The starting design is a 63-residue minibinder, two helices and a tail, set against an actinomycete acyl-CoA dehydrogenase/oxidase C-terminal domain-containing protein. Every structure here, and every gain, loss or tie, is a computed estimate rather than a measurement.

Target: MRREWPQSASSYAQTVSDVVRSLDGVEAARRAEAKPGHRAEVVRPRLEALGALSLDPWGDEEESAAAALAVREAGRAVLPWPLVHVLSVPPPARDDCGGVHLVLGKCTALDHADVVANPAAVDLRDGRVFSVTVDRHRHAPLDPFGCDVRLAGRETGPPLDGAVEMHLLLDAFWVAGALAEAAELALRHARERRQFGVPIGRFGEIRWRIADLLLARDSLDELARYTWWLMQAGQAGRADLLALRVQMVESAQSVLAHTHQILGAMGLCEEHDLAVIDRHLQPVLRRPVGRMGSTALLTGRVRQDGFAALFPVPARPHR

Starting binder: MTEEDKFFLEIMKNILINLAREMKPELDDDEFEKLVSHFKEILEEIKENISEFRREFIEFLRR

Predicted starting complex, target first:
């Protein structure tokens, strides 16, 4: 239940939600697809006025929770700004680096790399840091903010320690927000669409799909919060963050698939909110690796660290 | 056990079952048995201490 967050963080999240609503929710993403300046000229100033771009997710419990919940609220609208990438930059590095991307080996595209100053990339496996040069914005219909990039080894600059883990955590909150919105679309449609004289939510197949998608949504939301708590306790390891990514991709695939089936042909319309949510989730779910690649990284890490390192029982405070 | 406690336990079971299923093809039989044994220990700890587990987490947030 949301009562398990600091009240100040919940209050801040409501303020973020109000600003996202003032940008017309998912419509902001459609506007940014249509108008190249929309991200920098409209979306960024609203986030900056909230102080959202300067939050410290490594800070005290209240600020860390505020950062996680702000990302989740932005995710509900797939808000067209790289908030995860921005907040994953450790504060000492923020004067020199505007955003951190995750890569694995060779990389051909990064999301939103064109709207942050001096973006960096960090290899998910070995932690090597690269400077990022944007060659072009792709303008691809199913990859709306993908940029073709070149990576060069970064020989100097402030360390980005902890950025990989924070990026993995905040991705899960972003996606959890988006899946909450997709689930609401499915529930609304099931209540409002009628066939054979009744709402379609009365049919057994629809009820089964709703139960499954709600379980997938809640599984991600609970694991993201649990992993955040492990990080606050100083007990989250890389395997825990990779397990969170595996759950994130699985939950997103389940929620999107069930929601598309419930909405039917309406959900395939590219102007429908579900289609917008879906195409803006795909970069997060596939970069740097998709479901199989994420599982392989998790399994390799667990072999390295031992099985007991995955989901440690929370330690009691010594004091 | 409250309905919220039952819901939390169901969610944790679902997460652990899913991860075991996803990892199984990449593990040999001995590795998989270690994973499953570890997950069973986590579930038993959660079941025995579900109210305490949630209370400790809430109190951690208030510090």
């Amino acid at each position: 239940m949301r009562r398990e967050w600091p009240q100040s963080a919940s209050s801040y999240a409501q303020t973020v939600s109000d600003v996202v609503r003032s940008l017309d929710g998912v419509e902001a993403a459609r506007r940014a697809e249509a108008k190249p300046g929309h991200r920098a000229e409209v979306v960024r100033p609203r986030l900056e006025a909230l102080g959202a771009l300067s939050l410290d997710p490594w800070g005290d419990e209240e600020e860390s929770a505020a950062a996680a919940l702000a990302v989740r609220e932005a995710g509900r609208a797939v808000l067209p700004w790289p908030l995860v990438h921005v907040l994953s930059v450790p504060p000492p590095a923020r004067d020199d680096c505007g955003g951190v991307h995750l890569v694995l080996g060779k990389c051909t595209a990064l999301d939103h790399a064109d709207v942050v100053a001096n973006p960096a990339a960090v290899d998910l496996r070995d932690g090597r840091v690269f400077s990022v040069t944007v060659d072009r914005h792709r303008h691809a219909p199913l990859d709306p903010f993908g940029c073709d990039v070149r990576l060069a080894g970064r020989e100097t600059g402030p360390p980005l320690d902890g950025a990989v883990e924070m990026h993995l955590l905040l991705d899960a909150f972003w996606v959890a927000g988006a899946l909450a919105e997709a689930a609401e679309l499915a529930l609304r449609h099931a209540r409002e669409r009628r066939q054979f004289g009744v709402p379609i939510g009365r049919f057994g197949e629809i009820r089964w799909r709703i139960a499954d998608l709600l379980l997938a949504r809640d599984s991600l939301d609970e694991l993201a919060r649990y992993t955040w708590w492990l990080m606050q306790a100083g007990q989250a390891g890389r395997a825990d963050l990779l397990a969170l990514r595996v759950q994130m991709v699985e939950s997103a695939q389940s929620v999107l698939a069930h929601t598309h089936q419930i909405l039917g042909a309406m959900g395939l319309c590219e102007e429908h909110d579900l289609a917008v949510i879906d195409r803006h989730l795909q970069p997060v779910l596939r970069r740097p690796v998709g479901r199989m690649g994420s599982t392989a990284l998790l399994t390799g890490r667990v072999r390295q660290d031992g099985f007991a390192a995955l989901f440690p029982v929370p330690a009691r405070p010594h004091r | 056990m409250t309905e919220e406690d039952k819901f939390f336990l169901e969610i944790m079971k679902n997460i652990l079952i899913n991860l075991a299923r996803e990892m199984k093809p990449e593990l040999d039989d001995d590795e998989f048995e270690k994973l499953v044994s570890h997950f069973k220990e986590i579930l038993e700890e959660i079941k025995e201490n579900i109210s305490e587990f949630r209370r400790e987490f809430i109190e951690f947030l208030r510090r």

The binder's first helix lays Ile11, Ile15, Leu19 and Met23 along the target's helices, while its second covers target Phe307, Leu310 and Phe311. Aromatic residues near the tail gather around target Trp229. Each mutant is compared with the parent, the best design so far.

What happens with phenylalanine in place of Leu27 and aspartate in place of Glu45?

Prediction: Binding is unchanged. Phe27 reaches beyond target Thr299 to Arg303 and Phe307, and Asp45 forms a salt bridge with target Arg319. Losses along the first helix, including Asn14's hydrogen bond to target Ser219, may offset these gains. The parent stays.

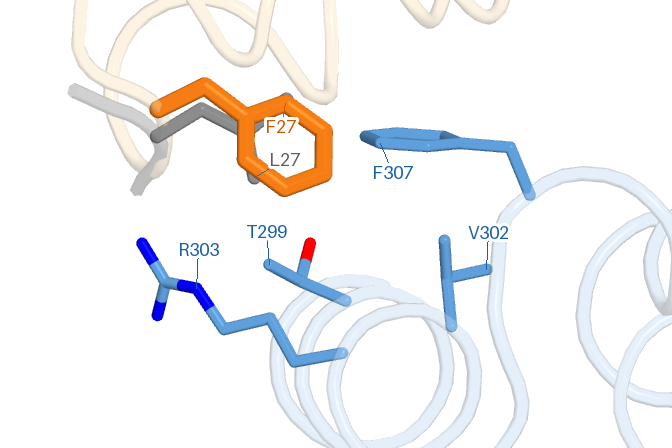
Phenylalanine in place of Leu27 near target Thr299, Arg303 and Phe307, with the old side chain gray, the new orange and target residues blue. Only one of the repeated predictions is pictured each time, with dashes for its possible hydrogen bonds; the discussion ignores those that don't recur across predictions.

How does the binder fare with alanine in place of Glu22 and glutamate in place of Lys34?

Prediction: Binding is improved, and this mutant becomes the parent. Ala22 gives up a salt bridge with target Arg291, while position 34 still rests on target Phe307. Removing an acid near target Glu250 might help, but neither mutation is tested alone.

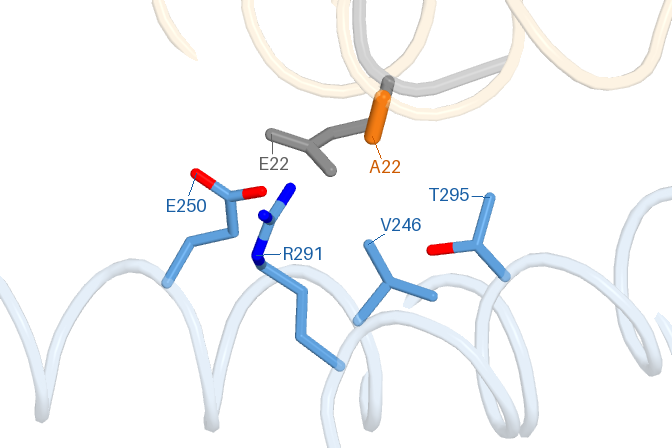
Alanine in place of Glu22 near target Val246, Glu250 and Arg291.

What does leucine in place of Glu45 do?

Prediction: It leaves binding unchanged and is not kept. Leucine packs against target Val313, which glutamate only grazed, but this small hydrophobic contact apparently adds little.

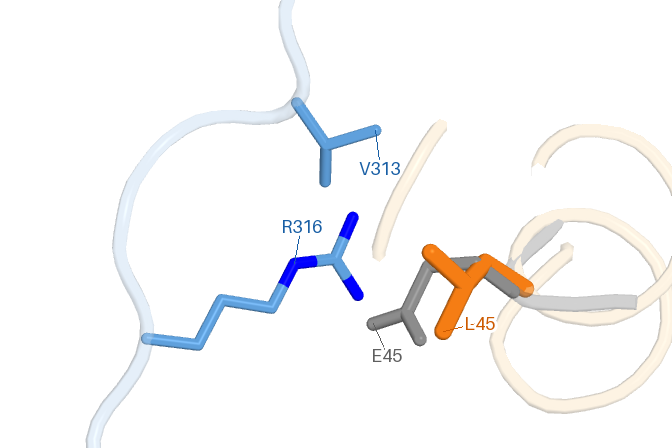
Leucine in place of Glu45 near target Val313 and Arg316.

What follows from arginine in place of Phe7 and tyrosine in place of His38?

Prediction: Binding is greatly improved, and both mutations carry forward. Phe7 lay against target Asp218; arginine offers that acid a salt bridge and also packs on target Leu215. Tyr38, like histidine, contacts target Phe307 and Ala308 and hydrogen-bonds to the nearby backbone, but adds packing on Leu310. The binder shifts, bringing Phe8 onto target Ala315, Arg316 and Pro317. Either mutation, or both, could be responsible.

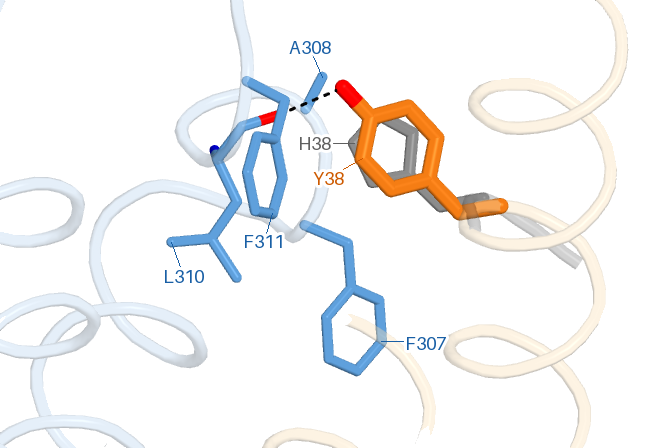
Tyrosine in place of His38 near target Phe307, Ala308 and Leu310.

What about glutamine in place of Glu10 with tyrosine in place of Phe57?

Prediction: Binding is reduced, so the parent stands. Position 10 still touches target Leu215, and neither ring at 57 has a stable partner. The binder moves and Phe8 loses its new contacts, but the mutated residues' own contacts do not explain why.

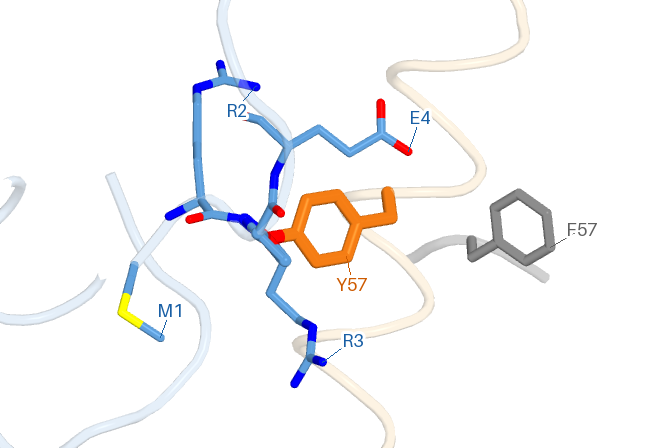
Tyrosine in place of Phe57 near target Met1, Arg2 and Arg3, with the old binder overlaid on the new pose.

How does isoleucine in place of Glu56 affect binding?

Prediction: The mutation reduces it and is dropped. Neither side chain holds on to the target, yet the binder shifts and Phe8 again loses its contacts. The effect may be indirect, through the tail's shape.

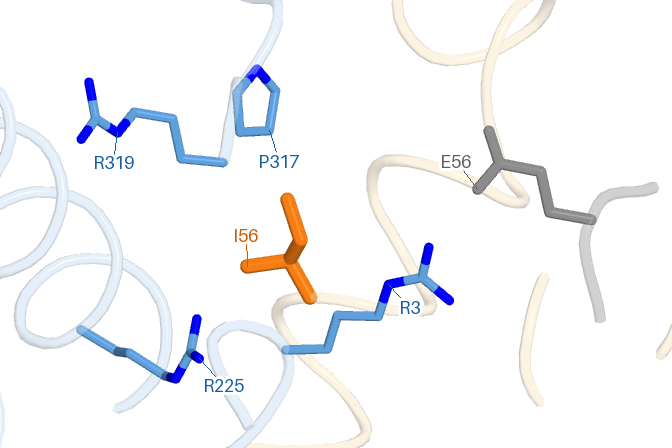
Isoleucine in place of Glu56 near target Arg3 and Arg225, with the old binder overlaid on the new pose.

What comes of alanine in place of Phe57?

Prediction: Binding is unchanged, as is the parent. In this pose neither residue makes a lasting target contact, so removing the ring presumably costs little.

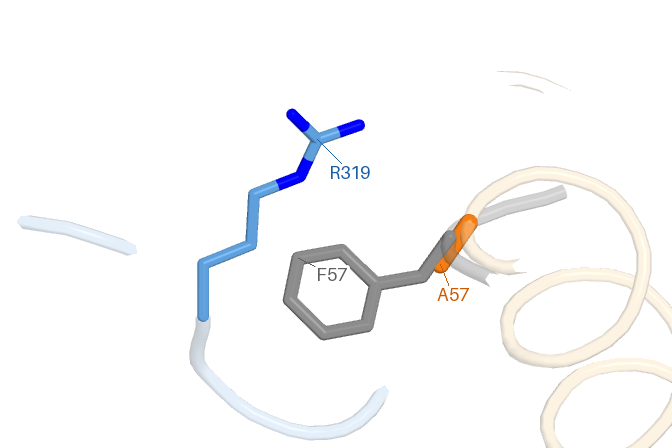
Alanine in place of Phe57 near target Arg319.

What is the effect of proline in place of Ala22 and methionine in place of Phe53?

Prediction: The pair leaves binding unchanged and is set aside. Pro22 settles against target Thr295 and Met53 against target Arg316 and Pro317, where their predecessors had only glancing contacts. Proline's tendency to disturb helices might cancel the extra packing.

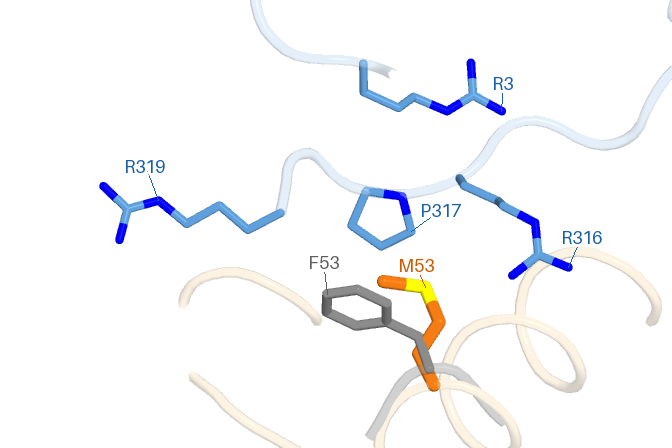
Methionine in place of Phe53 near target Arg316, Pro317 and Arg319.

What happens with glutamine in place of Tyr38?

Prediction: Binding is sharply reduced, and tyrosine stays. Glutamine keeps the hydrogen bonds to the backbone of target Ala308 and Leu310 but no longer packs on Leu310. The binder shifts, and Phe8 trades its contacts for target Met1. This single mutation suggests that the site needs the broad aromatic ring, and that hydrogen bonds alone are insufficient.

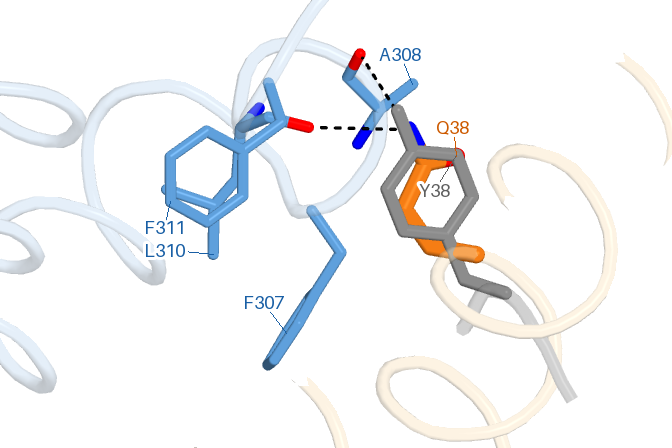
Glutamine in place of Tyr38 near target Phe307, Ala308 and Leu310.

What does proline in place of Glu59 do?

Prediction: Binding is improved, making this mutant the parent. Glutamate had no regular partner, whereas proline packs on target Trp229 and Pro314. Its rigid, nonpolar ring suits a tryptophan face and may steady the tail. As the binder shifts, Met12 meets target Glu222 and Arg55 forms a backbone hydrogen bond with target Arg3. Phe8 also moves to Arg3, so its earlier contacts seem dispensable.

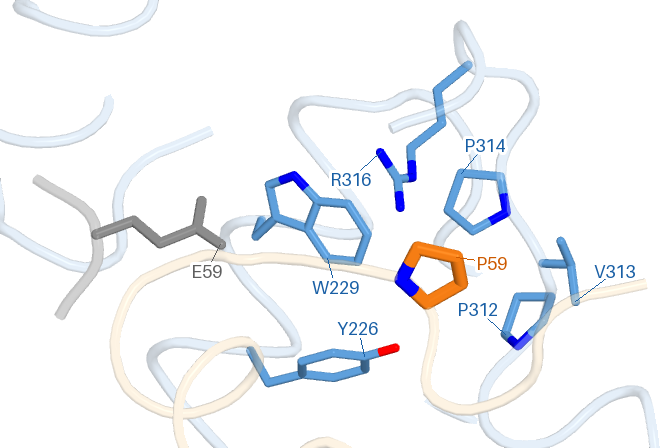
Proline in place of Glu59 near target Trp229 and Pro314, with the old binder overlaid on the new pose.

On this parent, what comes of methionine in place of Phe53?

Prediction: Binding is unchanged, and Phe53 remains. Phenylalanine only brushed target Arg3; the mutant gains a backbone hydrogen bond there, which needs no particular side chain.

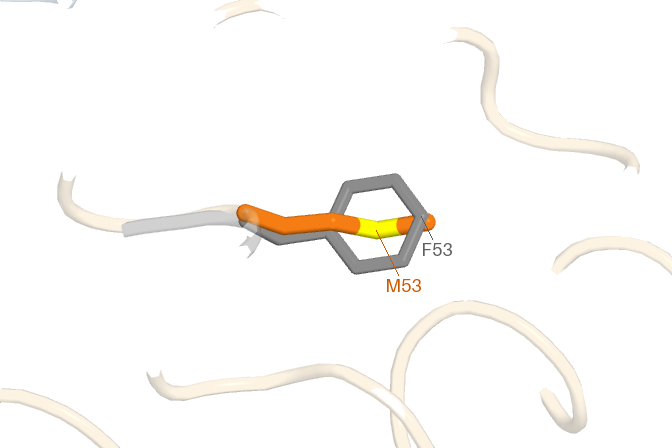
Methionine in place of Phe53, with no target residue near enough to draw.

How does isoleucine in place of Glu56 fare alongside tyrosine in place of Leu61?

Prediction: Together they reduce binding and are discarded. Both old residues made only faint contact; Ile56 now packs on target Met1 and Trp229, and Tyr61 on target Pro314. But the binder shifts, Pro59 loses Pro314, and Met12 and Leu27 lose target Glu222 and Phe307, respectively. The new contacts may displace more useful ones.

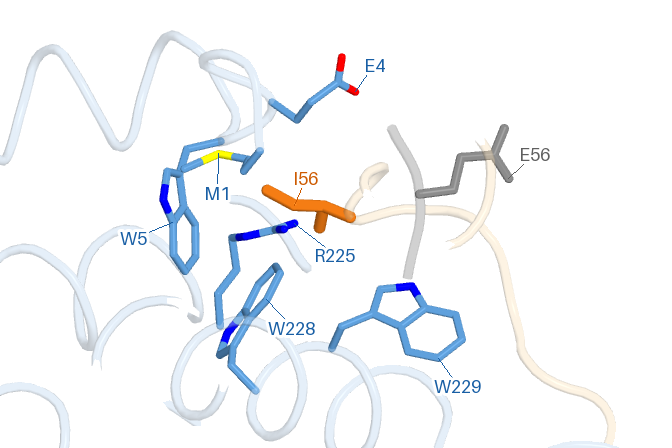
Isoleucine in place of Glu56 near target Met1 and Trp229, with the old binder overlaid on the new pose.

What about phenylalanine in place of Glu26 and leucine in place of Ile58?

Prediction: Binding is unchanged, so neither is adopted. Phe26 extends packing from target Thr299 to Met292, Thr295 and Ala296, keeping the backbone hydrogen bond to Arg303. Leu58, like isoleucine, merely skims target Tyr226 and Trp229. The contacts do not explain why wider coverage brings no gain.

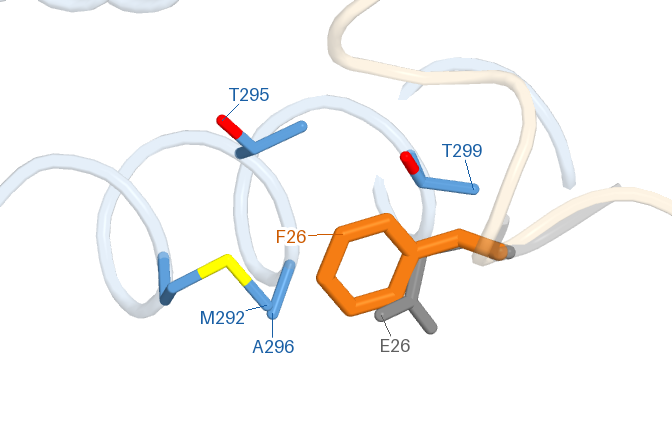
Phenylalanine in place of Glu26 near target Met292, Thr295, Ala296 and Thr299.

What follows from aspartate in place of Glu56?

Prediction: The parent stays, since binding is unchanged. The shorter acid turns a loose approach to the target's first residues into a salt bridge with Arg2, perhaps too exposed to water to count for much.

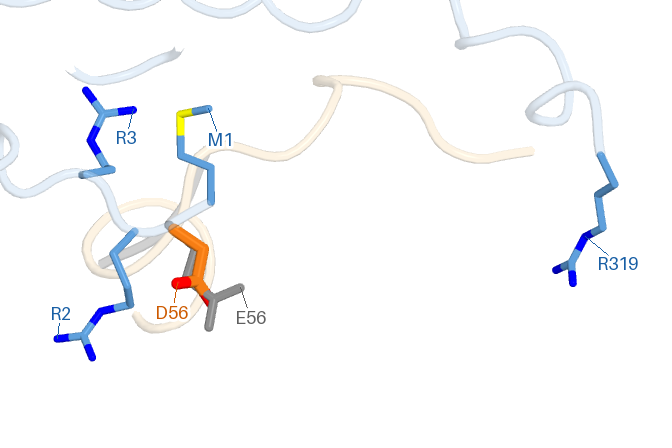
Aspartate in place of Glu56 near target Met1, Arg2 and Arg3.

And histidine in place of Glu56?

Prediction: Binding is again unchanged, and Glu56 is retained. Histidine packs on target Met1 and Arg2, with a backbone hydrogen bond to Arg3. A negative charge therefore seems unnecessary here.

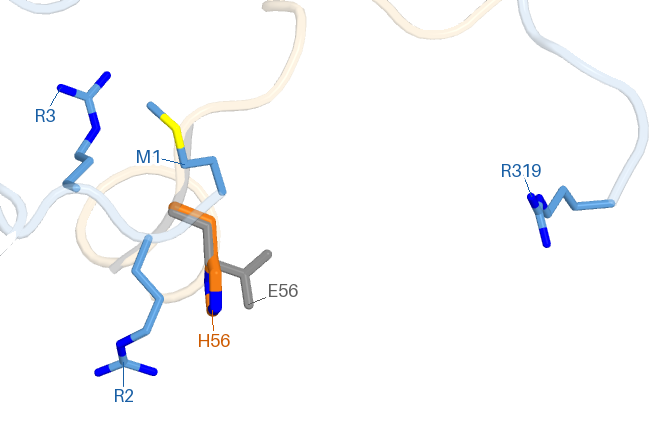
Histidine in place of Glu56 near target Met1, Arg2 and Arg3.

What happens with asparagine in place of Ala22 and isoleucine in place of Glu56?

Prediction: Binding is reduced, and the parent stands. Asn22 makes hydrogen bonds to target Glu250 and Arg291 that alanine could not. Ile56 moves onto target Trp229 and Pro314, Pro59's partners, and the shifted binder loses Arg55's backbone bond to target Arg3. Isoleucine is the likelier cause, having reduced predicted binding alone on an earlier parent, but this pair cannot settle it.

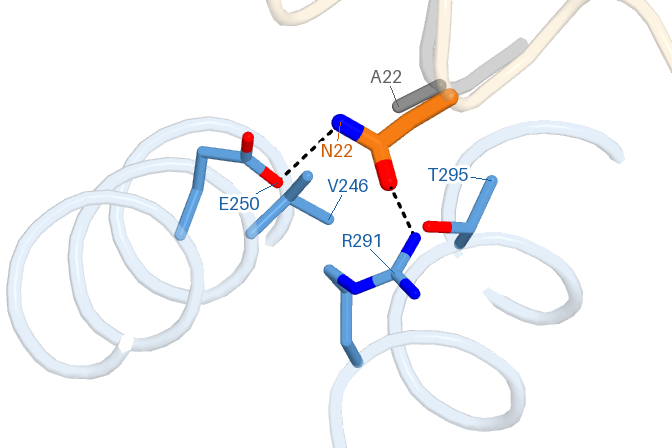
Asparagine in place of Ala22 near target Val246, Glu250 and Arg291.

What is the effect of arginine in place of Ala22 and asparagine in place of Phe57?

Prediction: The pair reduces binding and is not kept. Arg22 gains a salt bridge with target Glu250 but lies close to the like-charged Arg291. Phe57, idle in an earlier pose, packs in this parent against target Met1, Arg2, Arg3, Arg225, Tyr226 and Trp229. Asparagine retains only Arg3, with a hydrogen bond, and Trp229. Repulsion, lost aromatic packing or both could account for the result.

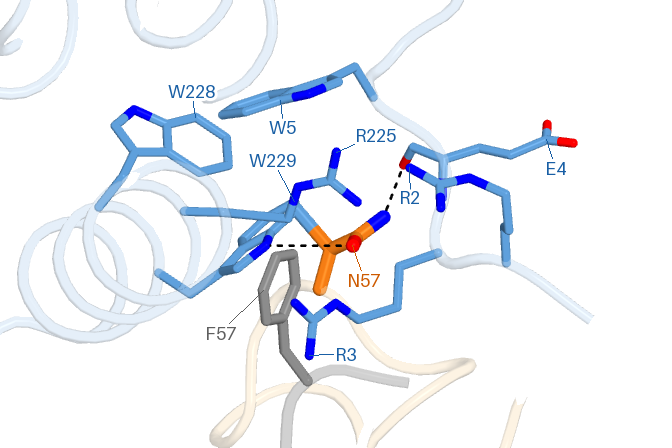
Asparagine in place of Phe57 near target Arg3, Arg225 and Trp229.

The best design overall is the parent carrying Arg7, Ala22, Glu34, Tyr38 and Pro59. Its predicted binding is greatly improved over the start, and its interface is confidently modelled.

Final binder: MTEEDKRFLEIMKNILINLARAMKPELDDDEFEELVSYFKEILEEIKENISEFRREFIPFLRR

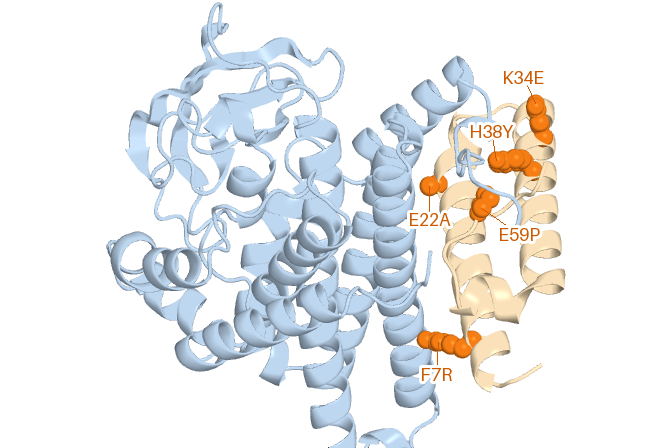
The whole final complex, with the target pale blue, the binder pale orange and side chains that differ from the start as orange spheres.

For this target, the predictions favor a first helix presenting hydrophobic Ile11, Ile15, Leu19 and Met23, with polar Asn14 and Asn18 meeting target Ser219 and Gln247. These positions were never varied, so their support is structural only. The favored designs also set Arg7 against target Asp218, a small residue at 22 and Glu34 on target Phe307, though each arrived in a pair.

The clearest preferences are for tyrosine at 38, combining ring packing with a hydrogen bond to the target's backbone around Leu310, and proline at 59 against target Trp229 and Pro314. With that proline present, an aromatic residue at 57 looks worth keeping. The predictions argue against glutamine at 38, isoleucine at 56, where polar residues are tolerated, and, less certainly, larger polar residues at 22. Extra contacts at binder positions 26, 27, 45 and 53 bring no predicted gain in the mutants tried.